# Side-chain substitutions in an antibody Fv against UPF0235 protein DEA31_01000

The target is UPF0235 protein DEA31_01000 from Alphaproteobacteria: MNDSKRTFNVRVIPRARQNRVEIAPDGMLRVHTTAAPADGAANAAVIKMLAAHFDVPKTSIQIVRGASARDKVIQF

The starting Fv, with each chain numbered sequentially: VH: QVQLQQSGPRLVRPSQTLSLTCAISGDSITSNNVAWSWIRQSPSRGLEWLGRTYVSIKPKNYYAVSVKSRITVNPDTSRNQFTLQLNSVTPEDTALYYCARFGVDPENFEKSAYWGQGTLVTVSS VL: QSALTQPASVSGSPGQSITISCTGTSSNIGGYDDVSWYQQHPDKAPKVLLYDVSKRPSGVSSRFSGSKSGNTASLTISGLQAEDQADYHCSSRDGDDALVFGGGTKLTVL

Predicted structure:
Amino acid sequence: MNDSKRTFNVRVIPRARQNRVEIAPDGMLRVHTTAAPADGAANAAVIKMLAAHFDVPKTSIQIVRGASARDKVIQF
Amino acid sequence: QVQLQQSGPRLVRPSQTLSLTCAISGDSITSNNVAWSWIRQSPSRGLEWLGRTYVSIKPKNYYAVSVKSRITVNPDTSRNQFTLQLNSVTPEDTALYYCARFGVDPENFEKSAYWGQGTLVTVSS
Amino acid sequence: QSALTQPASVSGSPGQSITISCTGTSSNIGGYDDVSWYQQHPDKAPKVLLYDVSKRPSGVSSRFSGSKSGNTASLTISGLQAEDQADYHCSSRDGDDALVFGGGTKLTVL
């Protein structure tokens, strides 16, 4: 199997004033969401925001680690 | 092994543009979760972050408020390097300039920092 | 001046423990856990000792530990050794986009 997908570390910041993606001084992608913190429920919002940020289809983005944690590993 | 090699002039006259280059080996400037940064150090102000660039699918730059009207950080993917340009320098810009790689390991979220060797730039007439 | 305040110098004898403080505001240390500590020997670039307040990268001795309370972060070095003699810098995220540093602390061993 060819595993050439890109891998990114992402930190989710819930209950933010606005939705946005930032790249922190340490290289971490931070996803600010207005959504309340919730297991799994916020993941669809995070995927949507990352898809817009990277200009890729939402269906290409997978959370491969940390689905219920603030620190997630994203692959597409 | 990641290494950052700096180059550029060591003496710059007031009002001129300070330009420095940071060449990267052992990593790609396009690496995910990596900030390519410029930091300077002086006796009076210690370490001071100047700016960073991210080079990925959607490049983005961030600059310190104190210099944002004068600074540009430019990645060059074809040469695997990034540059600092600081316009309209004064003697207060005299410092030891570092480029740095700040990164996050995709497997364990471990943060790392690799620094260039430093370039002492004197701004003097 | 520096955004984060550190003591200019500290000293200790081999085998002792020392603590270096780093005080900021709610816009940096008080509001974020993106706090790091760097060791810098003379004529060398800084080297990361701790990140995210208290986490050690691989290869960094467990003699280095970190904590924070309110607006103040602390680096503790236990079992002081001669090679610990260096400058120590703290850093923190400041607001959404910035990185700020302390003024540095010179540690003298014995």
């Amino acid at each position: 199997m060819n595993d050439s997908k890109r891998t990114f570390n992402v930190r989710v910041i819930p209950r933010a004033r606005q939705n946005r993606v930032e790249i922190a001084p340490d290289g971490m992608l931070r996803v600010h969401t207005t959504a309340a913190p919730a297991d799994g429920a916020a993941n669809a919002a995070v995927i949507k925001m990352l898809a817009a940020h990277f200009d890729v289809p939402k269906t290409s983005i997978q959370i491969v680690r940390g689905a219920s944690a603030r620190d997630k590993v994203i692959q597409f | 092994q990641v290494q950052l090699q700096q180059s550029g002039p060591r003496l710059v006259r007031p009002s001129q543009t300070l330009s420095l280059t940071c060449a990267i080996s052992g990593d790609s400037i396009t690496s995910n979760n990596v900030a390519w940064s410029w930091i300077r150090q002086s006796p009076s102000r210690g370490l001071e972050w100047l700016g960073r660039t991210y080079v990925s699918i959607k490049p983005k730059n961030y600059y310190a408020v104190s210099v944002k009207s004068r600074i540009t950080v430019n990645p060059d993917t074809s040469r695997n390097q990034f540059t600092l340009q600081l316009n309209s320098v004064t003697p207060e810009d005299t410092a030891l300039y570092y480029c740095a790689r700040f990164g996050v390991d995709p497997e364990n979220f471990e943060k790392s920092a690799y620094w260039g060797q430093g370039t002492l730039v004197t701004v003097s007439s | 001046q520096s955004a984060l305040t550190q003591p200019a110098s500290v000293s200790g004898s081999p085998g002792q423990s020392i603590t270096i403080s780093c005080t900021g505001t709610s816009s940096n240390i008080g509001g974020y856990d993106d706090v790091s500590w760097y060791q810098q020997h003379p004529d060398k670039a800084p080297k990361v000792l701790l990140y995210d307040v208290s986490k050690r990268p691989s290869g960094v001795s467990s003699r280095f530990s970190g904590s924070k309370s309110g607006n103040t972060a602390s680096l503790t070095i236990s079992g002081l050794q001669a090679e610990d003699q260096a400058d120590y810098h703290c850093s923190s995220r400041d607001g959404d986009d910035a990185l700020v540093f302390g003024g540095g602390t010179k540690l003298t061993v014995l």

All structures and binding outcomes described here are computed predictions, and none comes from an assay.

## 1. Heavy N33Y and light A98L

The mutant carrying heavy N33Y and light A98L ranks worse than the starting Fv, which remains the working design. In CDR-H1, heavy N33 hydrogen-bonds to the backbone of target N9 and G27. Tyrosine trades those bonds for hydrophobic contact with target F8, I23, L29 and F54. Light 98, in CDR-L3, only grazes target P25 as either alanine or leucine. Leaving backbone groups without their partner could explain the decline, but either substitution may be responsible.

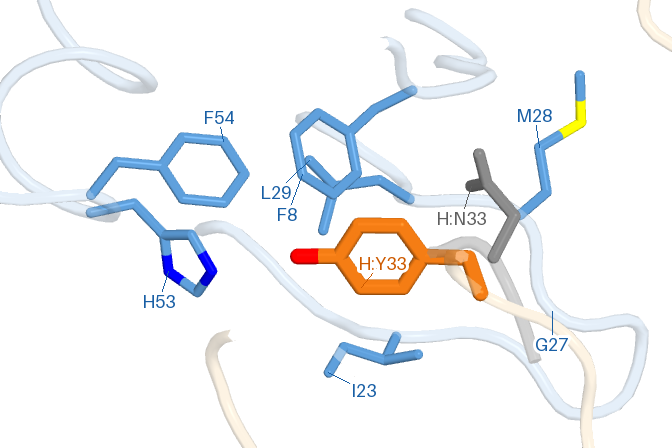
Heavy N33Y, with the old side chain in gray, the new one in orange, and target residues including F8, I23, L29 and F54 in blue. Only one of the repeated predictions is pictured each time, with dashes for its possible hydrogen bonds; some don't hold up in repeat predictions, and the text doesn't count them.

## 2. Heavy D105S

Heavy D105S is predicted to bind more tightly and becomes the working design. This CDR-H3 residue hydrogen-bonds to target N9 through its own backbone both before and after, while light L99 loses contact with target P25. Serine is smaller and uncharged, but the contacts do not explain the gain.

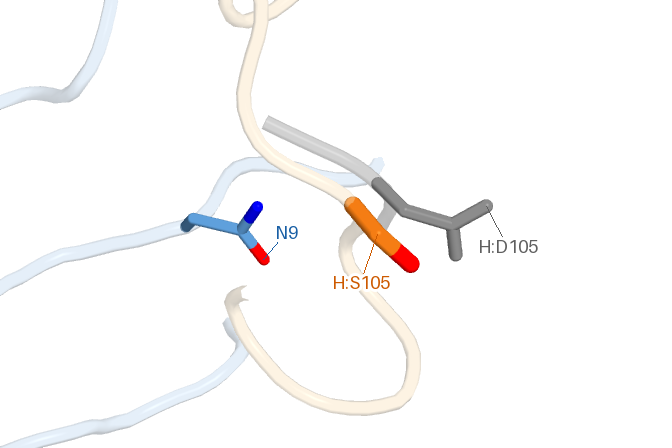
Heavy D105S beside target N9.

## 3. Heavy N33Q, heavy G103T and light R93F

Together, heavy N33Q, heavy G103T and light R93F rank better, and all three are carried forward. In CDR-L3, light R93 forms a salt bridge with target E22 but lies near the similarly charged target R30. Phenylalanine removes that likely repulsion and spreads over target A24, P25, D26 and R30.

Heavy Q33 keeps the hydrogen bond to the backbone of target N9 and also reaches that of G27, while heavy 103 stays marginal to target D26. Target E22 finds new partners in heavy K60 and Y62. A ring over the loop and a lysine at the acid seem a good arrangement, though no single substitution can take the credit.

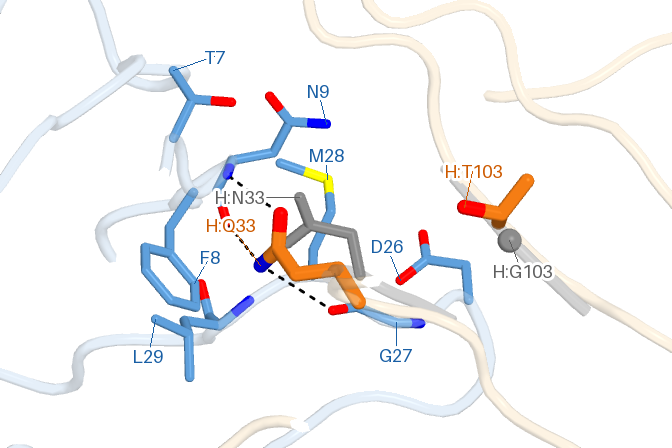
Heavy N33Q and G103T with target residues including F8, N9, D26 and G27.

## 4. Heavy R52W

Heavy R52W is expected to hurt, so arginine stays. Both side chains lie against target A24 and P25 from CDR-H2, but only arginine hydrogen-bonds to the backbone of target I23. The links from heavy K60 and Y62 to target E22 also disappear. The rigid indole probably disturbs a polar network that flexible arginine fits into.

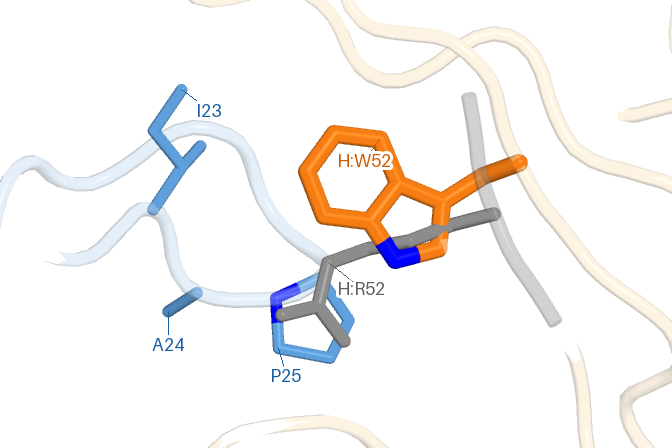
Heavy R52W next to target I23, A24 and P25.

## 5. Heavy I57S and light F93I

Pairing heavy I57S with light F93I gives weaker predicted binding, and neither is kept. Heavy I57, in CDR-H2, rests against target F8 and F54, whereas serine hardly reaches the target. Light I93 retains only target P25 from the patch that phenylalanine covers. Both substitutions shrink nonpolar contact, which may outweigh the new contacts from heavy W49 and F102 to the target's P25–D26 loop.

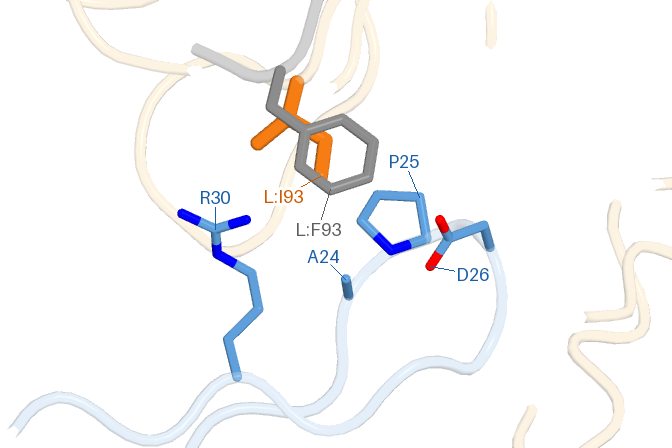
Light F93I with target A24, P25, D26 and R30.

## 6. Heavy S105Y, light D34E and light L99T

The combination of heavy S105Y, light D34E and light L99T ranks far worse and is dropped. In CDR-L1, light E34 preserves the salt bridges to target R11 and R30. Heavy Y105 is as peripheral to target N9 as serine is, and light T99 largely gives up leucine's contact with target P25.

Elsewhere, heavy K60 and Y62 release target E22, and light D33 loses its salt bridge to target R70. These indirect losses may matter, but they cannot be traced to one substitution.

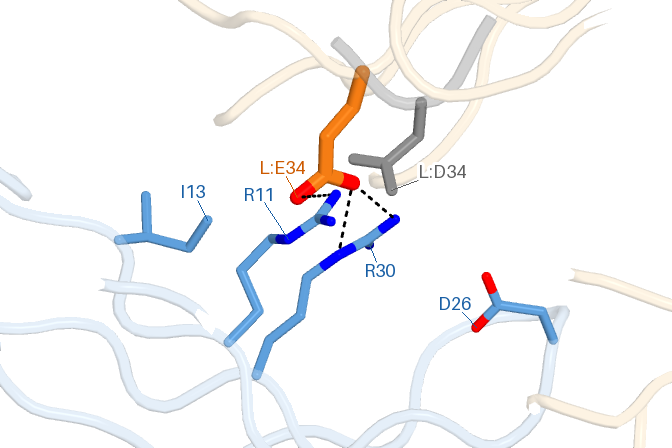
Light D34E among target R11, I13, D26 and R30.

## 7. Heavy A35V and heavy P106Y

With heavy A35V and P106Y, the Fv is predicted to bind more tightly, and both enter the working design. In CDR-H1, alanine only skims the target loop, while valine sits against target P25, D26 and G27. In CDR-H3, heavy Y106 keeps the backbone-mediated bond to target R65, lies along target T7, F8 and N9, and hydrogen-bonds to the T7 backbone.

Heavy Q33 meanwhile loses its hold on target F8 and N9. Each larger side chain appears to fill unused space, although their contributions are not separated.

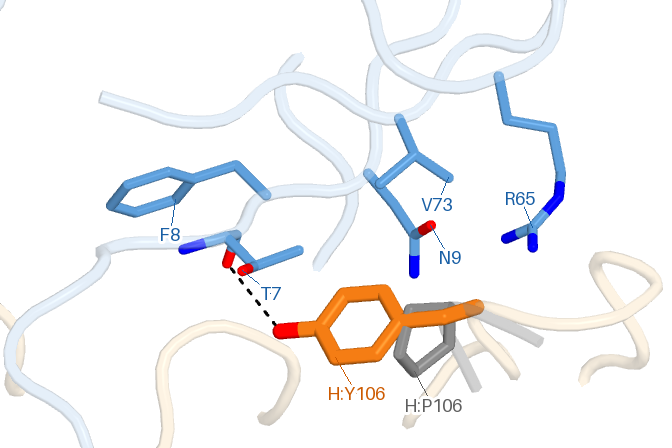
Heavy P106Y with target T7, F8, N9, R65 and V73.

## 8. Light F93K

Light F93K ranks worse, and phenylalanine is retained. Lysine behaves much like the original arginine, bridging to target E22 while placing a positive charge near target R30. Contact with target A24, P25 and D26 is lost, along with the salt bridges from heavy K60 to target E22 and from heavy K111 to target D26. This lone substitution suggests that covering the loop is worth more here than a charge that competes for an acid already paired.

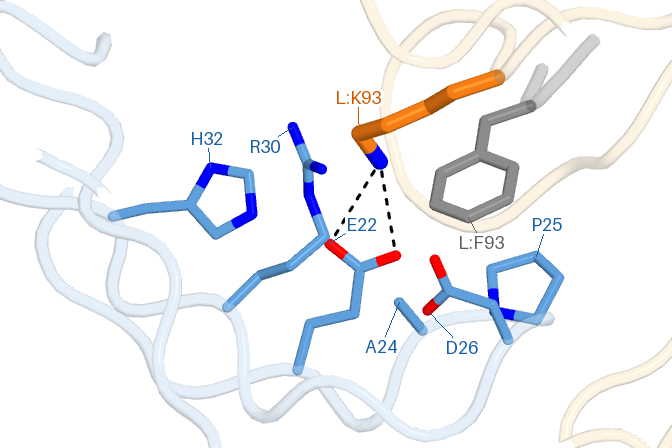
Light F93K near target E22, A24, P25, D26 and R30.

## 9. Heavy K60H

Predicted binding is far weaker with heavy K60H, which is set aside. This CDR-H2 lysine forms a salt bridge with target E22. Histidine is shorter and mostly uncharged at neutral pH, so it probably cannot sustain that pairing. The mutant cannot be placed reliably on the target, leaving its contacts unknown.

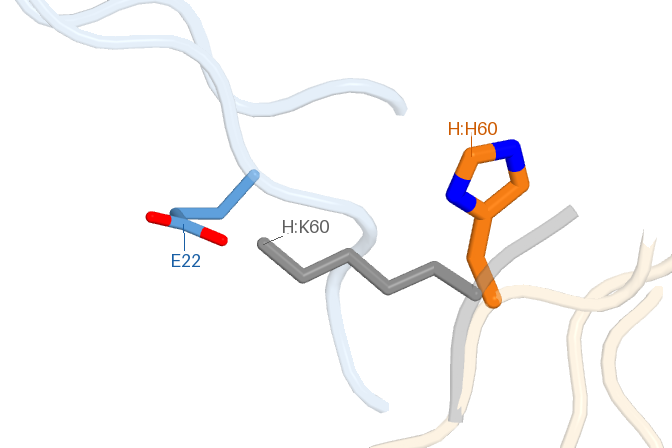
Heavy K60H and target E22, with the mutant overlaid on the working design's pose.

## 10. Heavy E107P, heavy F109D and light D97T

Heavy E107P, heavy F109D and light D97T are jointly expected to hurt greatly, and none is adopted. In the working design, heavy F109 in CDR-H3 nestles among target N9, M28, D71, K72 and V73. Heavy E107 brushes target R65, and light D97 sits near the like charge of target E22.

No dependable arrangement emerges for the mutant complex. Aspartate might be repelled by target D71, or proline might reshape CDR-H3, but both ideas are conjecture.

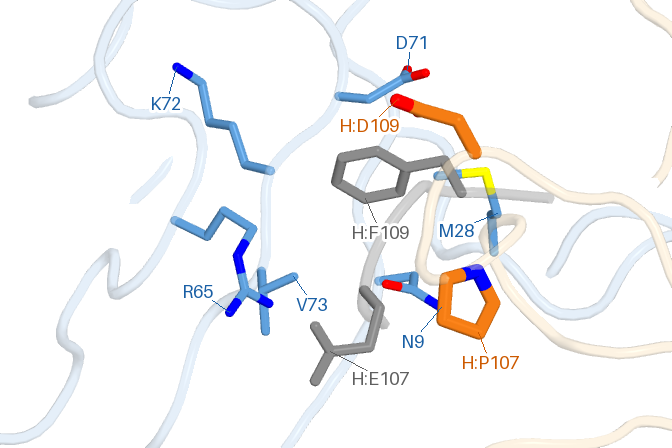
Heavy F109D and E107P, superimposed on the working design's pose, with target N9, M28, R65, D71, K72 and V73.

## 11. Heavy I57P and light F93Y

The mutant with heavy I57P and light F93Y ranks far worse, leaving the working design unchanged. Proline still meets target F8 and F54 but loses isoleucine's reach to target R6 and F76, and it may strain CDR-H2. Light Y93 gains a hydrogen bond to target E22 and loses contact with target D26, while the heavy K60 salt bridge disappears. Either change could be costly, and a new hydrogen bond is no guarantee of a better ranking.

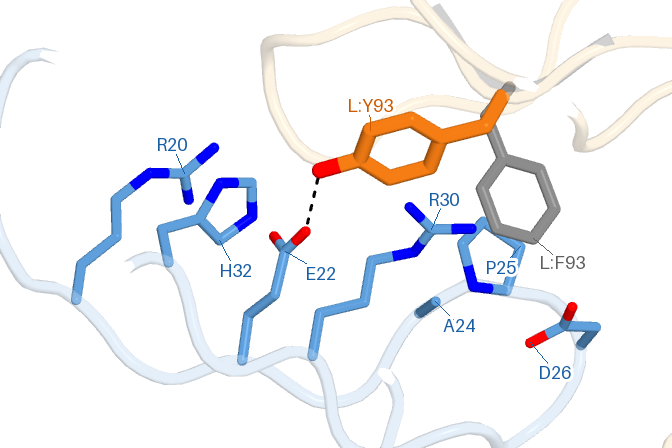
Light F93Y with target residues including E22, A24, P25, D26 and R30.

## 12. Heavy F109N and heavy K111L

Heavy F109N with K111L leaves predicted binding about the same and is not carried forward. Asparagine covers less surface than phenylalanine, but it still contacts target M28 and adds hydrogen bonds to target N9 and D71. Leucine forfeits lysine's salt bridge to target D26, while heavy Q33 re-engages target F8 and N9. The gains may offset the losses, so neither original side chain appears indispensable.

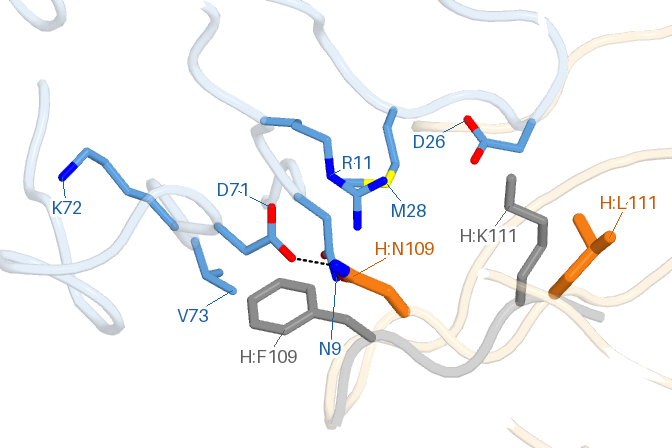
Heavy F109N and K111L with target residues including N9, D26, M28 and D71.

## 13. Heavy Q33R

Heavy Q33R is predicted to bind far more weakly, so glutamine remains. In the working design, glutamine has only glancing contact with target N9, D26 and G27, and arginine merely grazes target T7. However, heavy V35 loses target D26, heavy K60 loses target E22, and heavy Y62 loses its bond to the target I23 backbone. The long, charged side chain probably fits poorly and shifts the surrounding interface.

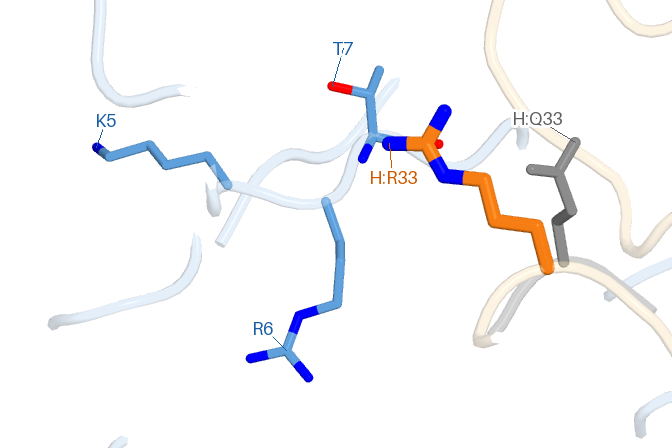
Heavy Q33R near target K5, R6 and T7, with the working design overlaid on the mutant's pose.

## 14. Heavy V35T

Heavy V35T ranks about level with the working design, which keeps valine. The similarly shaped threonine stays against target P25 and hydrogen-bonds to its backbone, but gives up target D26 and G27. Heavy K60 and Y62 let go of target E22, and heavy R52 takes over the salt bridge. These exchanges seem to cancel.

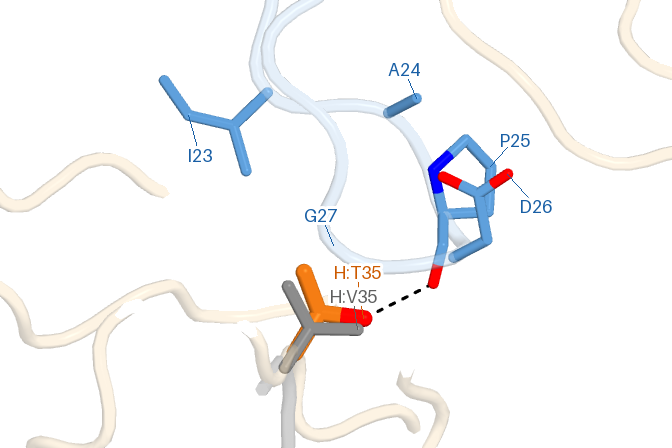
Heavy V35T beside target I23 through G27.

## 15. Light A98I

Light A98I is expected to hurt substantially and is rejected. Both side chains make only slight contact with target P25, so direct contacts do not explain the drop. Heavy R52 loses target A24 and light D33 loses target R70, although other contacts form. A bulkier residue may alter the shape of CDR-L3, which would also be consistent with the decline of the earlier mutant containing light A98L.

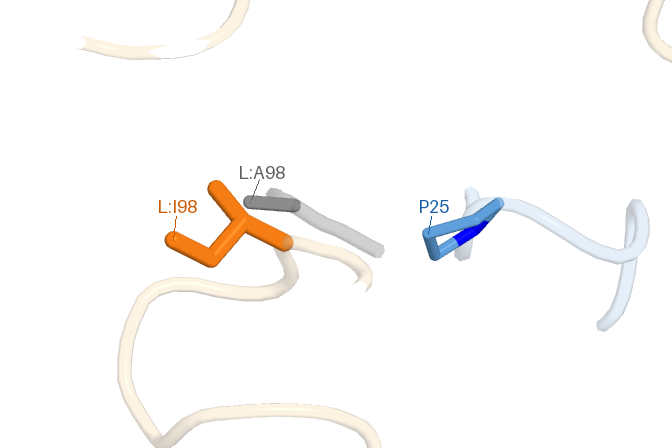
Light A98I beside target P25.

## The resulting design

The best design overall is mutant 7, which ranks far better than the starting Fv. It carries heavy N33Q, A35V, G103T, D105S and P106Y, plus light R93F.

Its sequence is: VH: QVQLQQSGPRLVRPSQTLSLTCAISGDSITSNQVVWSWIRQSPSRGLEWLGRTYVSIKPKNYYAVSVKSRITVNPDTSRNQFTLQLNSVTPEDTALYYCARFTVSYENFEKSAYWGQGTLVTVSS VL: QSALTQPASVSGSPGQSITISCTGTSSNIGGYDDVSWYQQHPDKAPKVLLYDVSKRPSGVSSRFSGSKSGNTASLTISGLQAEDQADYHCSSFDGDDALVFGGGTKLTVL

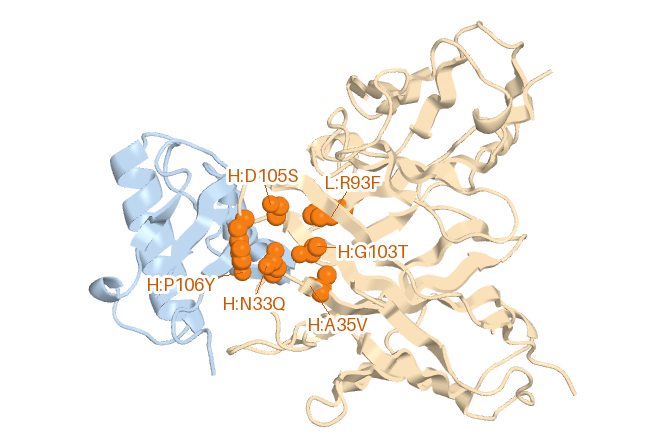
The whole final complex, with the target in pale blue, the binder in pale orange and side chains that differ from the start as orange spheres.

## What this target wants from a binder

The predictions favor close, uncharged cover over target A24 to G27: phenylalanine at light 93 and a compact, branched residue, valine or threonine, at heavy 35. The best design also lays heavy Y106 along target T7 to N9 and sets heavy I57 against target F8, F54 and F76, though neither position is varied alone. Serine is preferred to aspartate at heavy 105. Heavy 109 accepts phenylalanine, or asparagine when heavy 111 is leucine.

Around these contacts, the models favor complementary polar groups. Heavy R52 bonds to the target I23 backbone, and heavy K60 pairs with target E22, supported by heavy Y62. Acidic light D33, D34, D52 and D96 meet the target's arginines, although their individual worth is untested.

The predictions argue against positive charge at light 93, arginine at heavy 33, tryptophan at heavy 52, histidine at heavy 60 and added bulk at light 98. Even a residue that scarcely meets the target may have little freedom to change.